# Mutating a nanobody against a MoaD/ThiS family protein

The target, a MoaD/ThiS family protein from Gammaproteobacteria: MPKVKITSNLHRFFPILADDNLNLAGQSVSEVIQNIEKLAPGFTNYIMDERGAVRRHVVICIDEEFIVDRKNLSDKITEANTLYVFQALTGG

The starting nanobody, 123 residues long: QVQLVESGGGLVQAGGSLRLSCAASGRTDSIYFMGWFRQAPGKERESVAAILWSSGSKHYADSVKGRFTISRDNSKNTVYLQMNSLKPEDTAVYYCAALARLSSSSSDYHMYWGQGTQVTVSS

In silico complex, binder last:
Amino acid sequence: MPKVKITSNLHRFFPILADDNLNLAGQSVSEVIQNIEKLAPGFTNYIMDERGAVRRHVVICIDEEFIVDRKNLSDKITEANTLYVFQALTGG
Amino acid sequence: QVQLVESGGGLVQAGGSLRLSCAASGRTDSIYFMGWFRQAPGKERESVAAILWSSGSKHYADSVKGRFTISRDNSKNTVYLQMNSLKPEDTAVYYCAALARLSSSSSDYHMYWGQGTQVTVSS
């Protein structure tokens, strides 16, 4: 299962996501994000807009690359990868 | 922690150019990426461009692709945003941002912000 890293400002709303060993199943960004939602209900409200696309102030990376598909989140993920989901709002 | 100092904003006519710079200091060894965000009055803050510190991989918002170029100076912990072919729609406060780990052993990432620099593009 890929490792998942979330900006610390979201840990205040979703403490379960603060685990250094957070791993979630999925073969695409969208699948992993849906599994984050299952673990932490309400998470996608902070990350995605009403159309299901990534919000403009959210940055998503796989290892050392920005994702390409911000609309459908189809970028592929392997169990060797780390998914980074960062909400670029003020404060930490 | 990381401190960011921005410069280069101002007033420019449509079609013109500006170059923003942002210098990082403090615990810069834990930086994951640096980049630029902007916020116009009444609008949500949005990513403009970013560069991953280790790989040099770059991201641009669709609205600025082909017009803006992000670059870095490897020796100075500094990023630049070259903004060409500016449009009135580019008018905003531009913020430098850095995402860095709180410590080398932590998975916690914190976003650090500069003070913002105003860019105004007149028609």

The site centres on target strands bearing V59, C61, Y84 and F86. Around them lie the acidic loop from D63 to F66, loop residues R56, H57 and A88, and an N-terminal region including K5, T7, S8 and D20. The nanobody meets this surface with its three CDR loops and part of its framework.

All structures and changes in binding described here come from computation, not experiment. Residues are numbered sequentially along each chain, without an antibody numbering scheme. Mutations are always in the binder, and each design is built on and compared with the best design so far.

## S57N

Binder S57, in CDR2, hydrogen bonds to target E65. With asparagine here, the predicted effect is neutral. N57 keeps that bond and adds one to the target's E64 backbone, but the extra bond brings no evident benefit, perhaps because water serves these polar groups equally well. The starting design is retained.

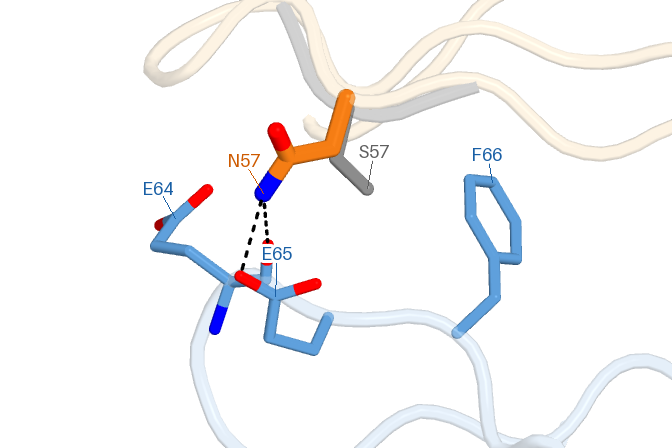
S57N beside target E64, E65 and F66, with the old side chain gray, the new one orange and target residues blue. Here and below, any dashes link polar atoms that lie close in one sampled model; the text counts only contacts that most of the models share.

## F33L

In CDR1, binder F33 rests against target V59 and F86. Changing it to leucine makes little difference to predicted binding. L33 loses V59 but still meets F86, suggesting that a smaller hydrophobic side chain can do most of the job. The mutation is not kept.

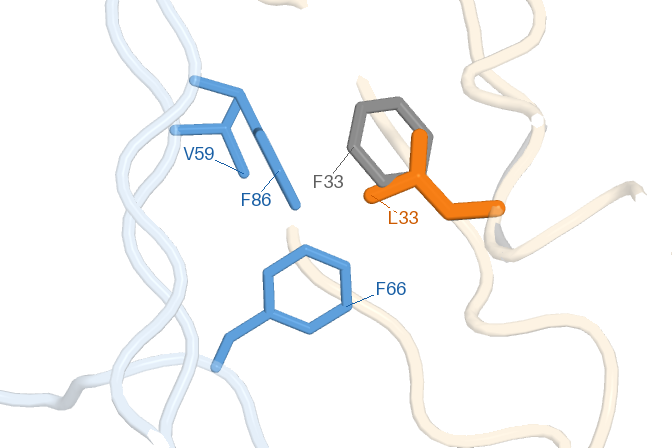
F33L with target V59, F66 and F86.

## Y32A and L52F

Binder Y32, in CDR1, lies against target C61, Y84 and F86 and hydrogen bonds to the D63 backbone. Binder L52, in CDR2, covers target C61 and E64 through F66. The predicted effect of the pair is negative, and it is dropped. F52 has the same partners as leucine, whereas A32 makes no lasting contact. Losing the tyrosine's interactions is a plausible cause, although the two mutations are not separated.

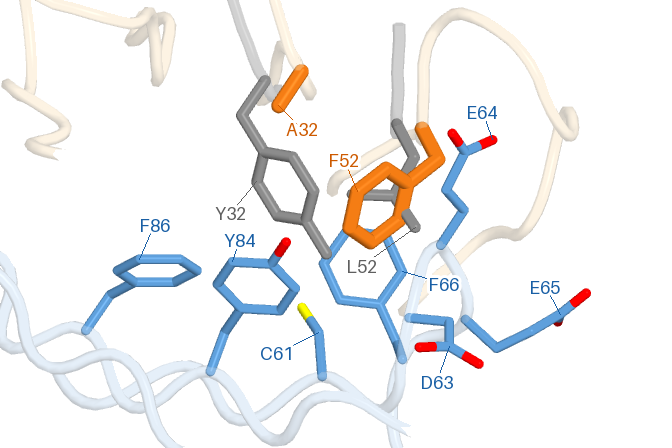
Y32A and L52F among target C61, D63 to F66, Y84 and F86.

## S54N and S57G

Both serines are in the binder's CDR2, where S54 only grazes target E64 and S57 bonds to target E65. The predicted effect is neutral, so the starting design stays. N54 remains peripheral, and G57 gives up the hydrogen bond and merely brushes target F66. That bond appears dispensable.

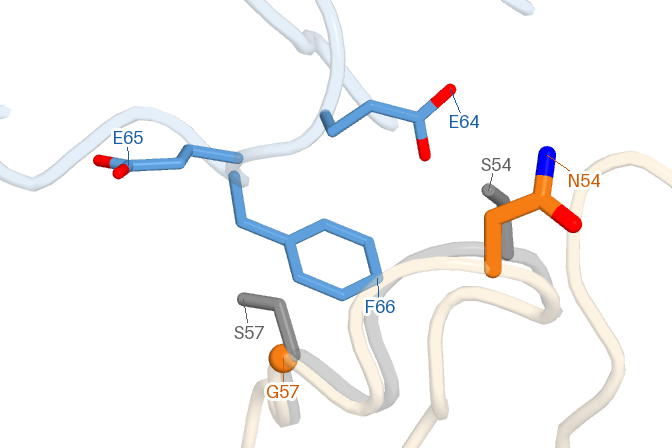
S54N and S57G near target E64, E65 and F66.

## I51G and Y109D

Binder I51, in CDR2, has minimal contact with target F66. Binder Y109, in CDR3, lays its ring against target Y84 and F86 while its backbone hydrogen bonds to S8. Here the predicted effect is negative, and the design is discarded. The nanobody can no longer be placed reliably on the target. Aspartate would bring charge to an aromatic patch, and glycine could loosen the base of CDR2, so either might be responsible.

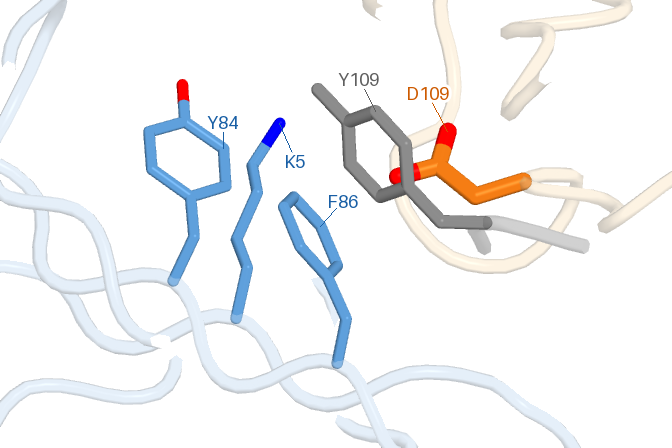
Y109D with target K5, Y84 and F86.

## H110F

Binder H110 sits in CDR3 at the fringe of the interface, just reaching target S8 and G92. Phenylalanine has a negative predicted effect and is rejected. F110 makes fuller contact with S8, so the contacts do not explain the loss. A large nonpolar ring may simply be ill suited to this polar edge.

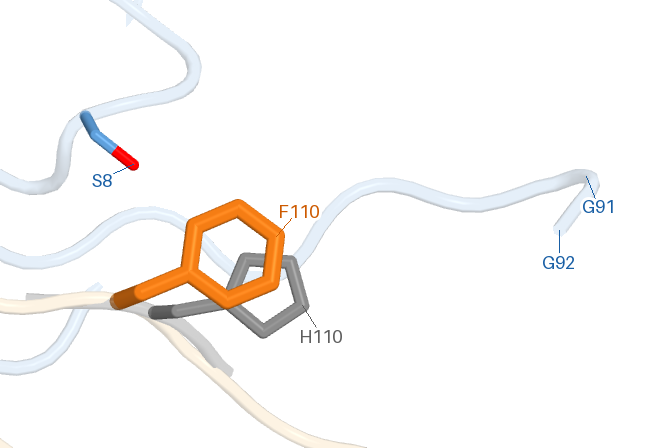
H110F near target S8, G91 and G92.

## Y32K and S57N

This design pairs the earlier change at binder S57, the partner of target E65, with lysine in place of Y32, which touches target C61, D63, Y84 and F86. The predicted effect is positive, making this the best design so far.

K32 loses C61 but keeps the D63 backbone bond and the contacts with Y84 and F86, and it adds a salt bridge to target E64. N57 bonds to the E64 backbone, and binder S107 gains a bond to target K5. Because S57N alone was neutral, lysine probably drives the gain. Its hydrocarbon stem can lie along the rings while its charged tip reaches the acidic loop.

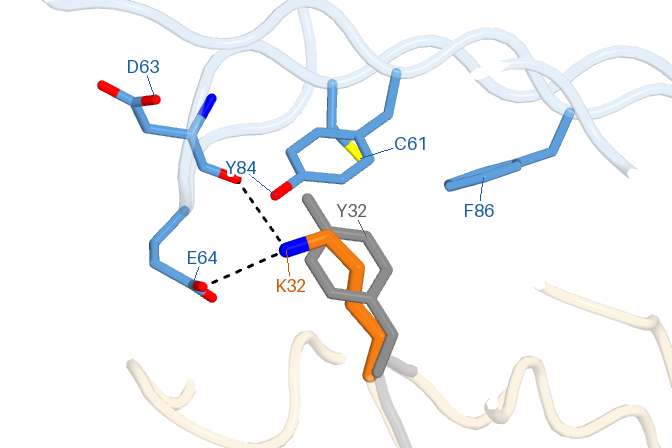
Y32K with target C61, D63, E64, Y84 and F86.

## K32L, L52M and S107D

Binder K32 links the target's aromatic patch to its acidic loop, L52 covers C61 and that loop, and S107, in CDR3, hydrogen bonds to target K5 and D20. Together the mutations have a negative predicted effect, and none is kept.

L32 touches only F86, M52 retains leucine's partners, and D107 forms a salt bridge with K5 but loses the bond to D20. Binder Y109 also loses its backbone bonds to target S8. The new salt bridge seems not to repay these losses, though no single mutation can be blamed.

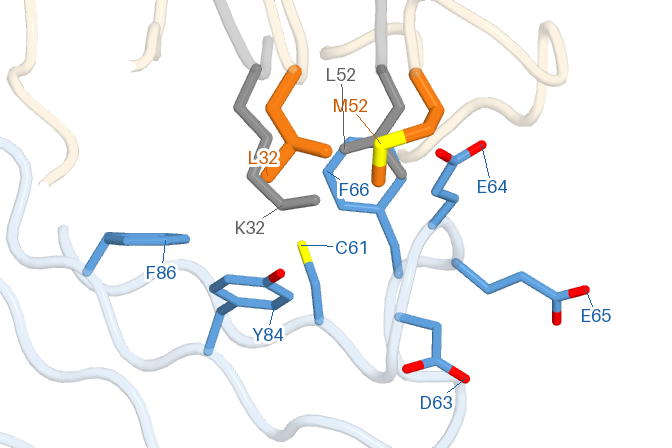
K32L and L52M among target C61, D63 to F66, Y84 and F86.

## L99V

Binder L99, in CDR3, leans on target F86. Shortening it to valine gives a positive predicted effect, and this becomes the best design so far. V99 still meets F86, and binder D108 now reaches target H11. The smaller side chain may fit a tight space better and let CDR3 settle against the target.

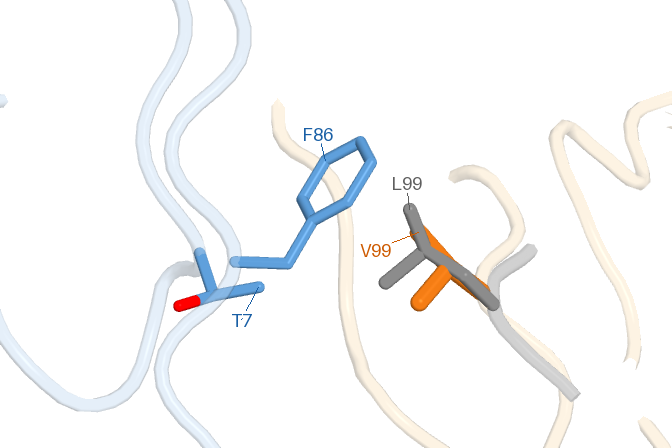
L99V next to target T7 and F86.

## S55R and Y109V

Binder S55, in CDR2, touches target E64 and bonds to its backbone, while Y109 engages target S8, Y84 and F86. The predicted effect is strongly negative, and both mutations are abandoned.

R55 trades the backbone bond for a salt bridge with target E65. V109 meets target T7 and F86 and keeps one bond to S8, but loses Y84. Binder K32 also lets go of target D63 and F86, and L52 of C61. Removing the tyrosine ring may unsettle the centre of the interface, though arginine could contribute.

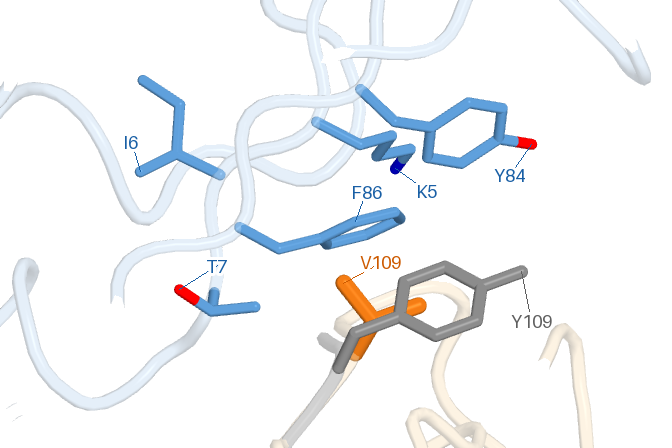
Y109V with target K5, I6, T7, Y84 and F86.

## I51P and Y109F

Binder I51 hardly reaches target F66, and Y109 again starts with its ring on target Y84 and F86. This pair has a large negative predicted effect and is set aside. No dependable bound arrangement emerges. Phenylalanine removes only a hydroxyl, whereas proline removes a backbone hydrogen bond donor and could distort the strand leading into CDR2. Proline is therefore the likelier cause, but it is not tested alone.

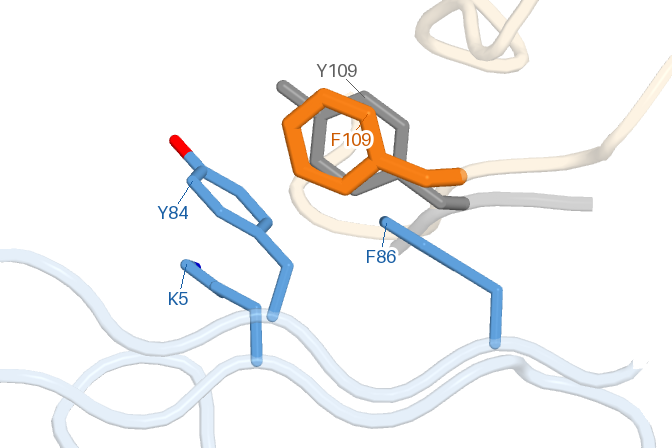
Y109F alongside target K5, Y84 and F86.

## L52M and M111F

Binder L52 lies over target C61 and E64 through F66, and M111, in CDR3, touches target F86 and A88. The predicted effect is positive, and both mutations enter the best design so far.

M52 keeps the same partners, while F111 spreads across target T7, F86, Q87 and A88. Binder F33 gains contact with target F66, and N57 shifts its backbone partner from target E64 to F66. The ring's wider coverage is an attractive explanation, but methionine may share the credit.

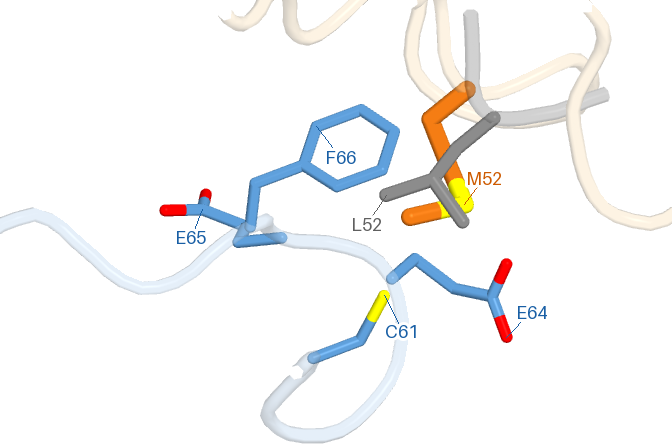
L52M against target C61, E64, E65 and F66.

## M52G

Binder M52 spans target C61, E64, E65 and F66. Removing its side chain has a negative predicted effect, so methionine stays. G52 only skims F66, and binder S54 and S55 lose their hydrogen bonds to target E64. A sizeable side chain here probably both covers the target surface and steadies the rest of CDR2.

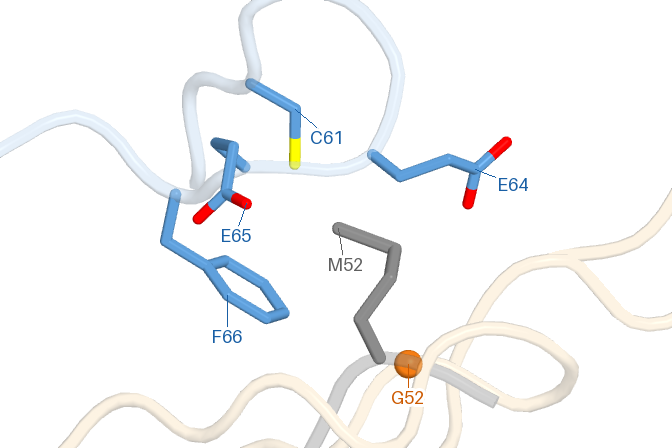
M52G with target C61, E64, E65 and F66.

## S55G, K58T and H110T

Binder S55 bonds to the target's E64 backbone. K58, also in CDR2, has only a glancing contact with target F66, as H110 has with target S8. For this trio the predicted effect is positive, and all three are carried forward.

G55 makes no persistent contact, both threonines remain marginal, and binder S54 now rests against target E64 without bonding to it. These contacts do not account for the gain. Glycine might ease the CDR2 turn, and threonine might suit the local backbone, but their contributions are unresolved.

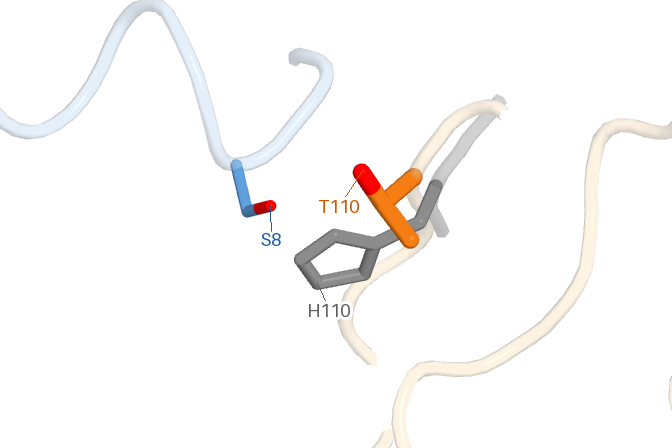
H110T beside target S8.

## I51P and F111R

Binder I51 is at the margin of target F66, while F111 covers target T7 and F86 through A88. The predicted effect is strongly negative, and the design is not kept. As in the previous design containing P51, the binding geometry becomes uncertain, which adds to the suspicion of proline. Replacing a well-seated ring with charged arginine could also be costly.

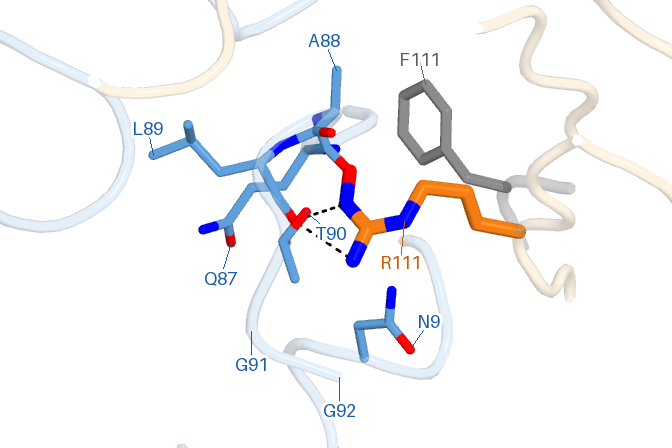
F111R near target N9 and Q87 through G92.

## K32W and T58W

Binder K32 bonds to target D63, pairs with E64 and lies along Y84 and F86, whereas T58 scarcely meets target F66. The two tryptophans produce a large negative predicted effect and are rejected.

W32 keeps the aromatic contacts but loses both polar interactions, and W58 remains peripheral. Binder S107 and Y109 each lose a backbone bond, to target K5 and S8 respectively. Lost charge pairing and added bulk may both matter, and the cost cannot be assigned to one position.

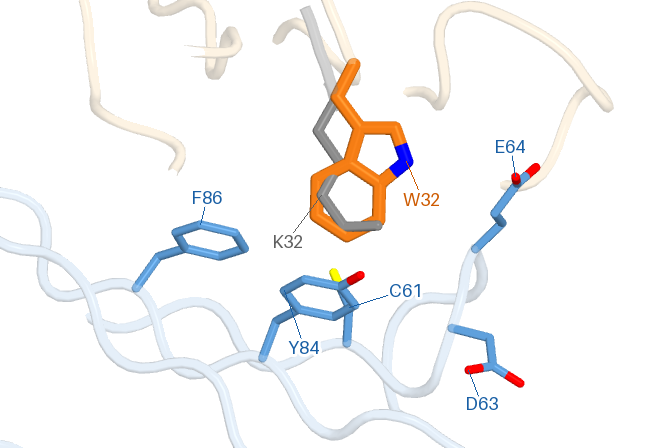
K32W with target C61, D63, E64, Y84 and F86.

## V99Y

Binder V99 sits against target F86. With tyrosine in its place, the predicted effect is strongly negative, and valine is retained. Y99 still touches F86, but contacts disappear elsewhere, between binder F37 and target H57, S54 and E64, and S107 and D20. The order of valine, then leucine, then tyrosine suggests a cramped space where extra bulk shifts the whole nanobody.

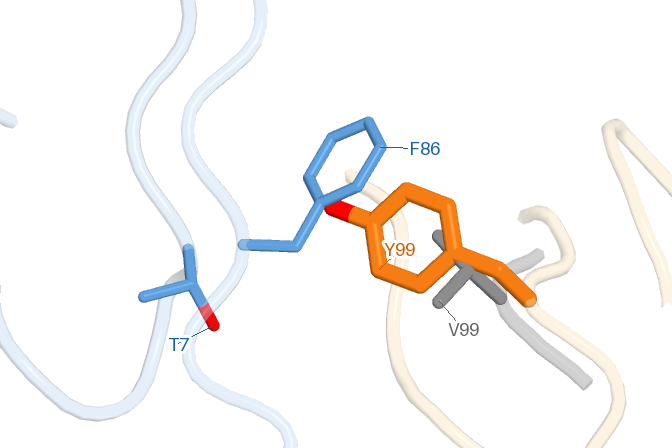
V99Y next to target T7 and F86.

## The final design and what the target favors

The best design overall carries Y32K, L52M, S55G, S57N, K58T, L99V, H110T and M111F. Its interface is modelled with confidence, and its predicted binding is far better than that of the starting nanobody.

Its sequence is: QVQLVESGGGLVQAGGSLRLSCAASGRTDSIKFMGWFRQAPGKERESVAAIMWSGGNTHYADSVKGRFTISRDNSKNTVYLQMNSLKPEDTAVYYCAAVARLSSSSSDYTFYWGQGTQVTVSS

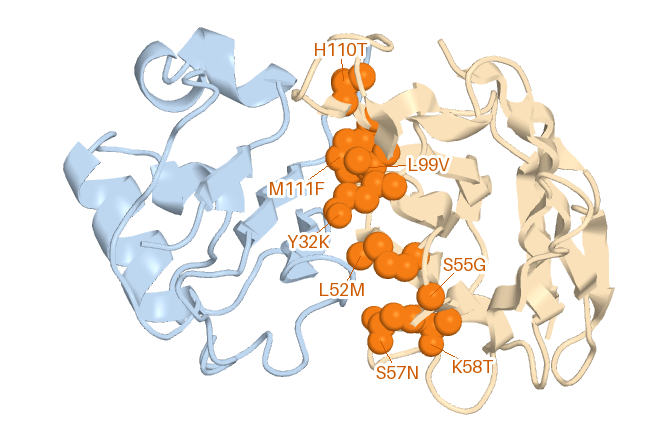
The whole final complex, with the target pale blue, the binder pale orange and the side chains that differ from the start as orange spheres.

The predictions favor close, uncrowded coverage of target F86 and its neighbours. In the binder, that means a small hydrophobic residue at 99, phenylalanine or leucine at 33, and rings at 109 and 111, although those two positions were only changed alongside others. Lysine suits position 32, where it can touch the aromatic patch and pair with target E64. Position 52 needs a substantial nonpolar side chain over target C61 and F66.

Around this core, the best design keeps backbone bonds from binder Y109 to target S8 and the bonds from S107 to target K5 and D20. Framework residues F37, E44, E46, S47 and W113 engage target R56, H57 and A88, but were never varied. Individual hydrogen bonds from binder positions 55 and 57 appear expendable.

The predictions argue against bulk at binder 99, phenylalanine at 110, glycine at 52 and, less certainly, glycine or proline at 51. They also give no support to adding a peripheral salt bridge when central contacts are lost with it.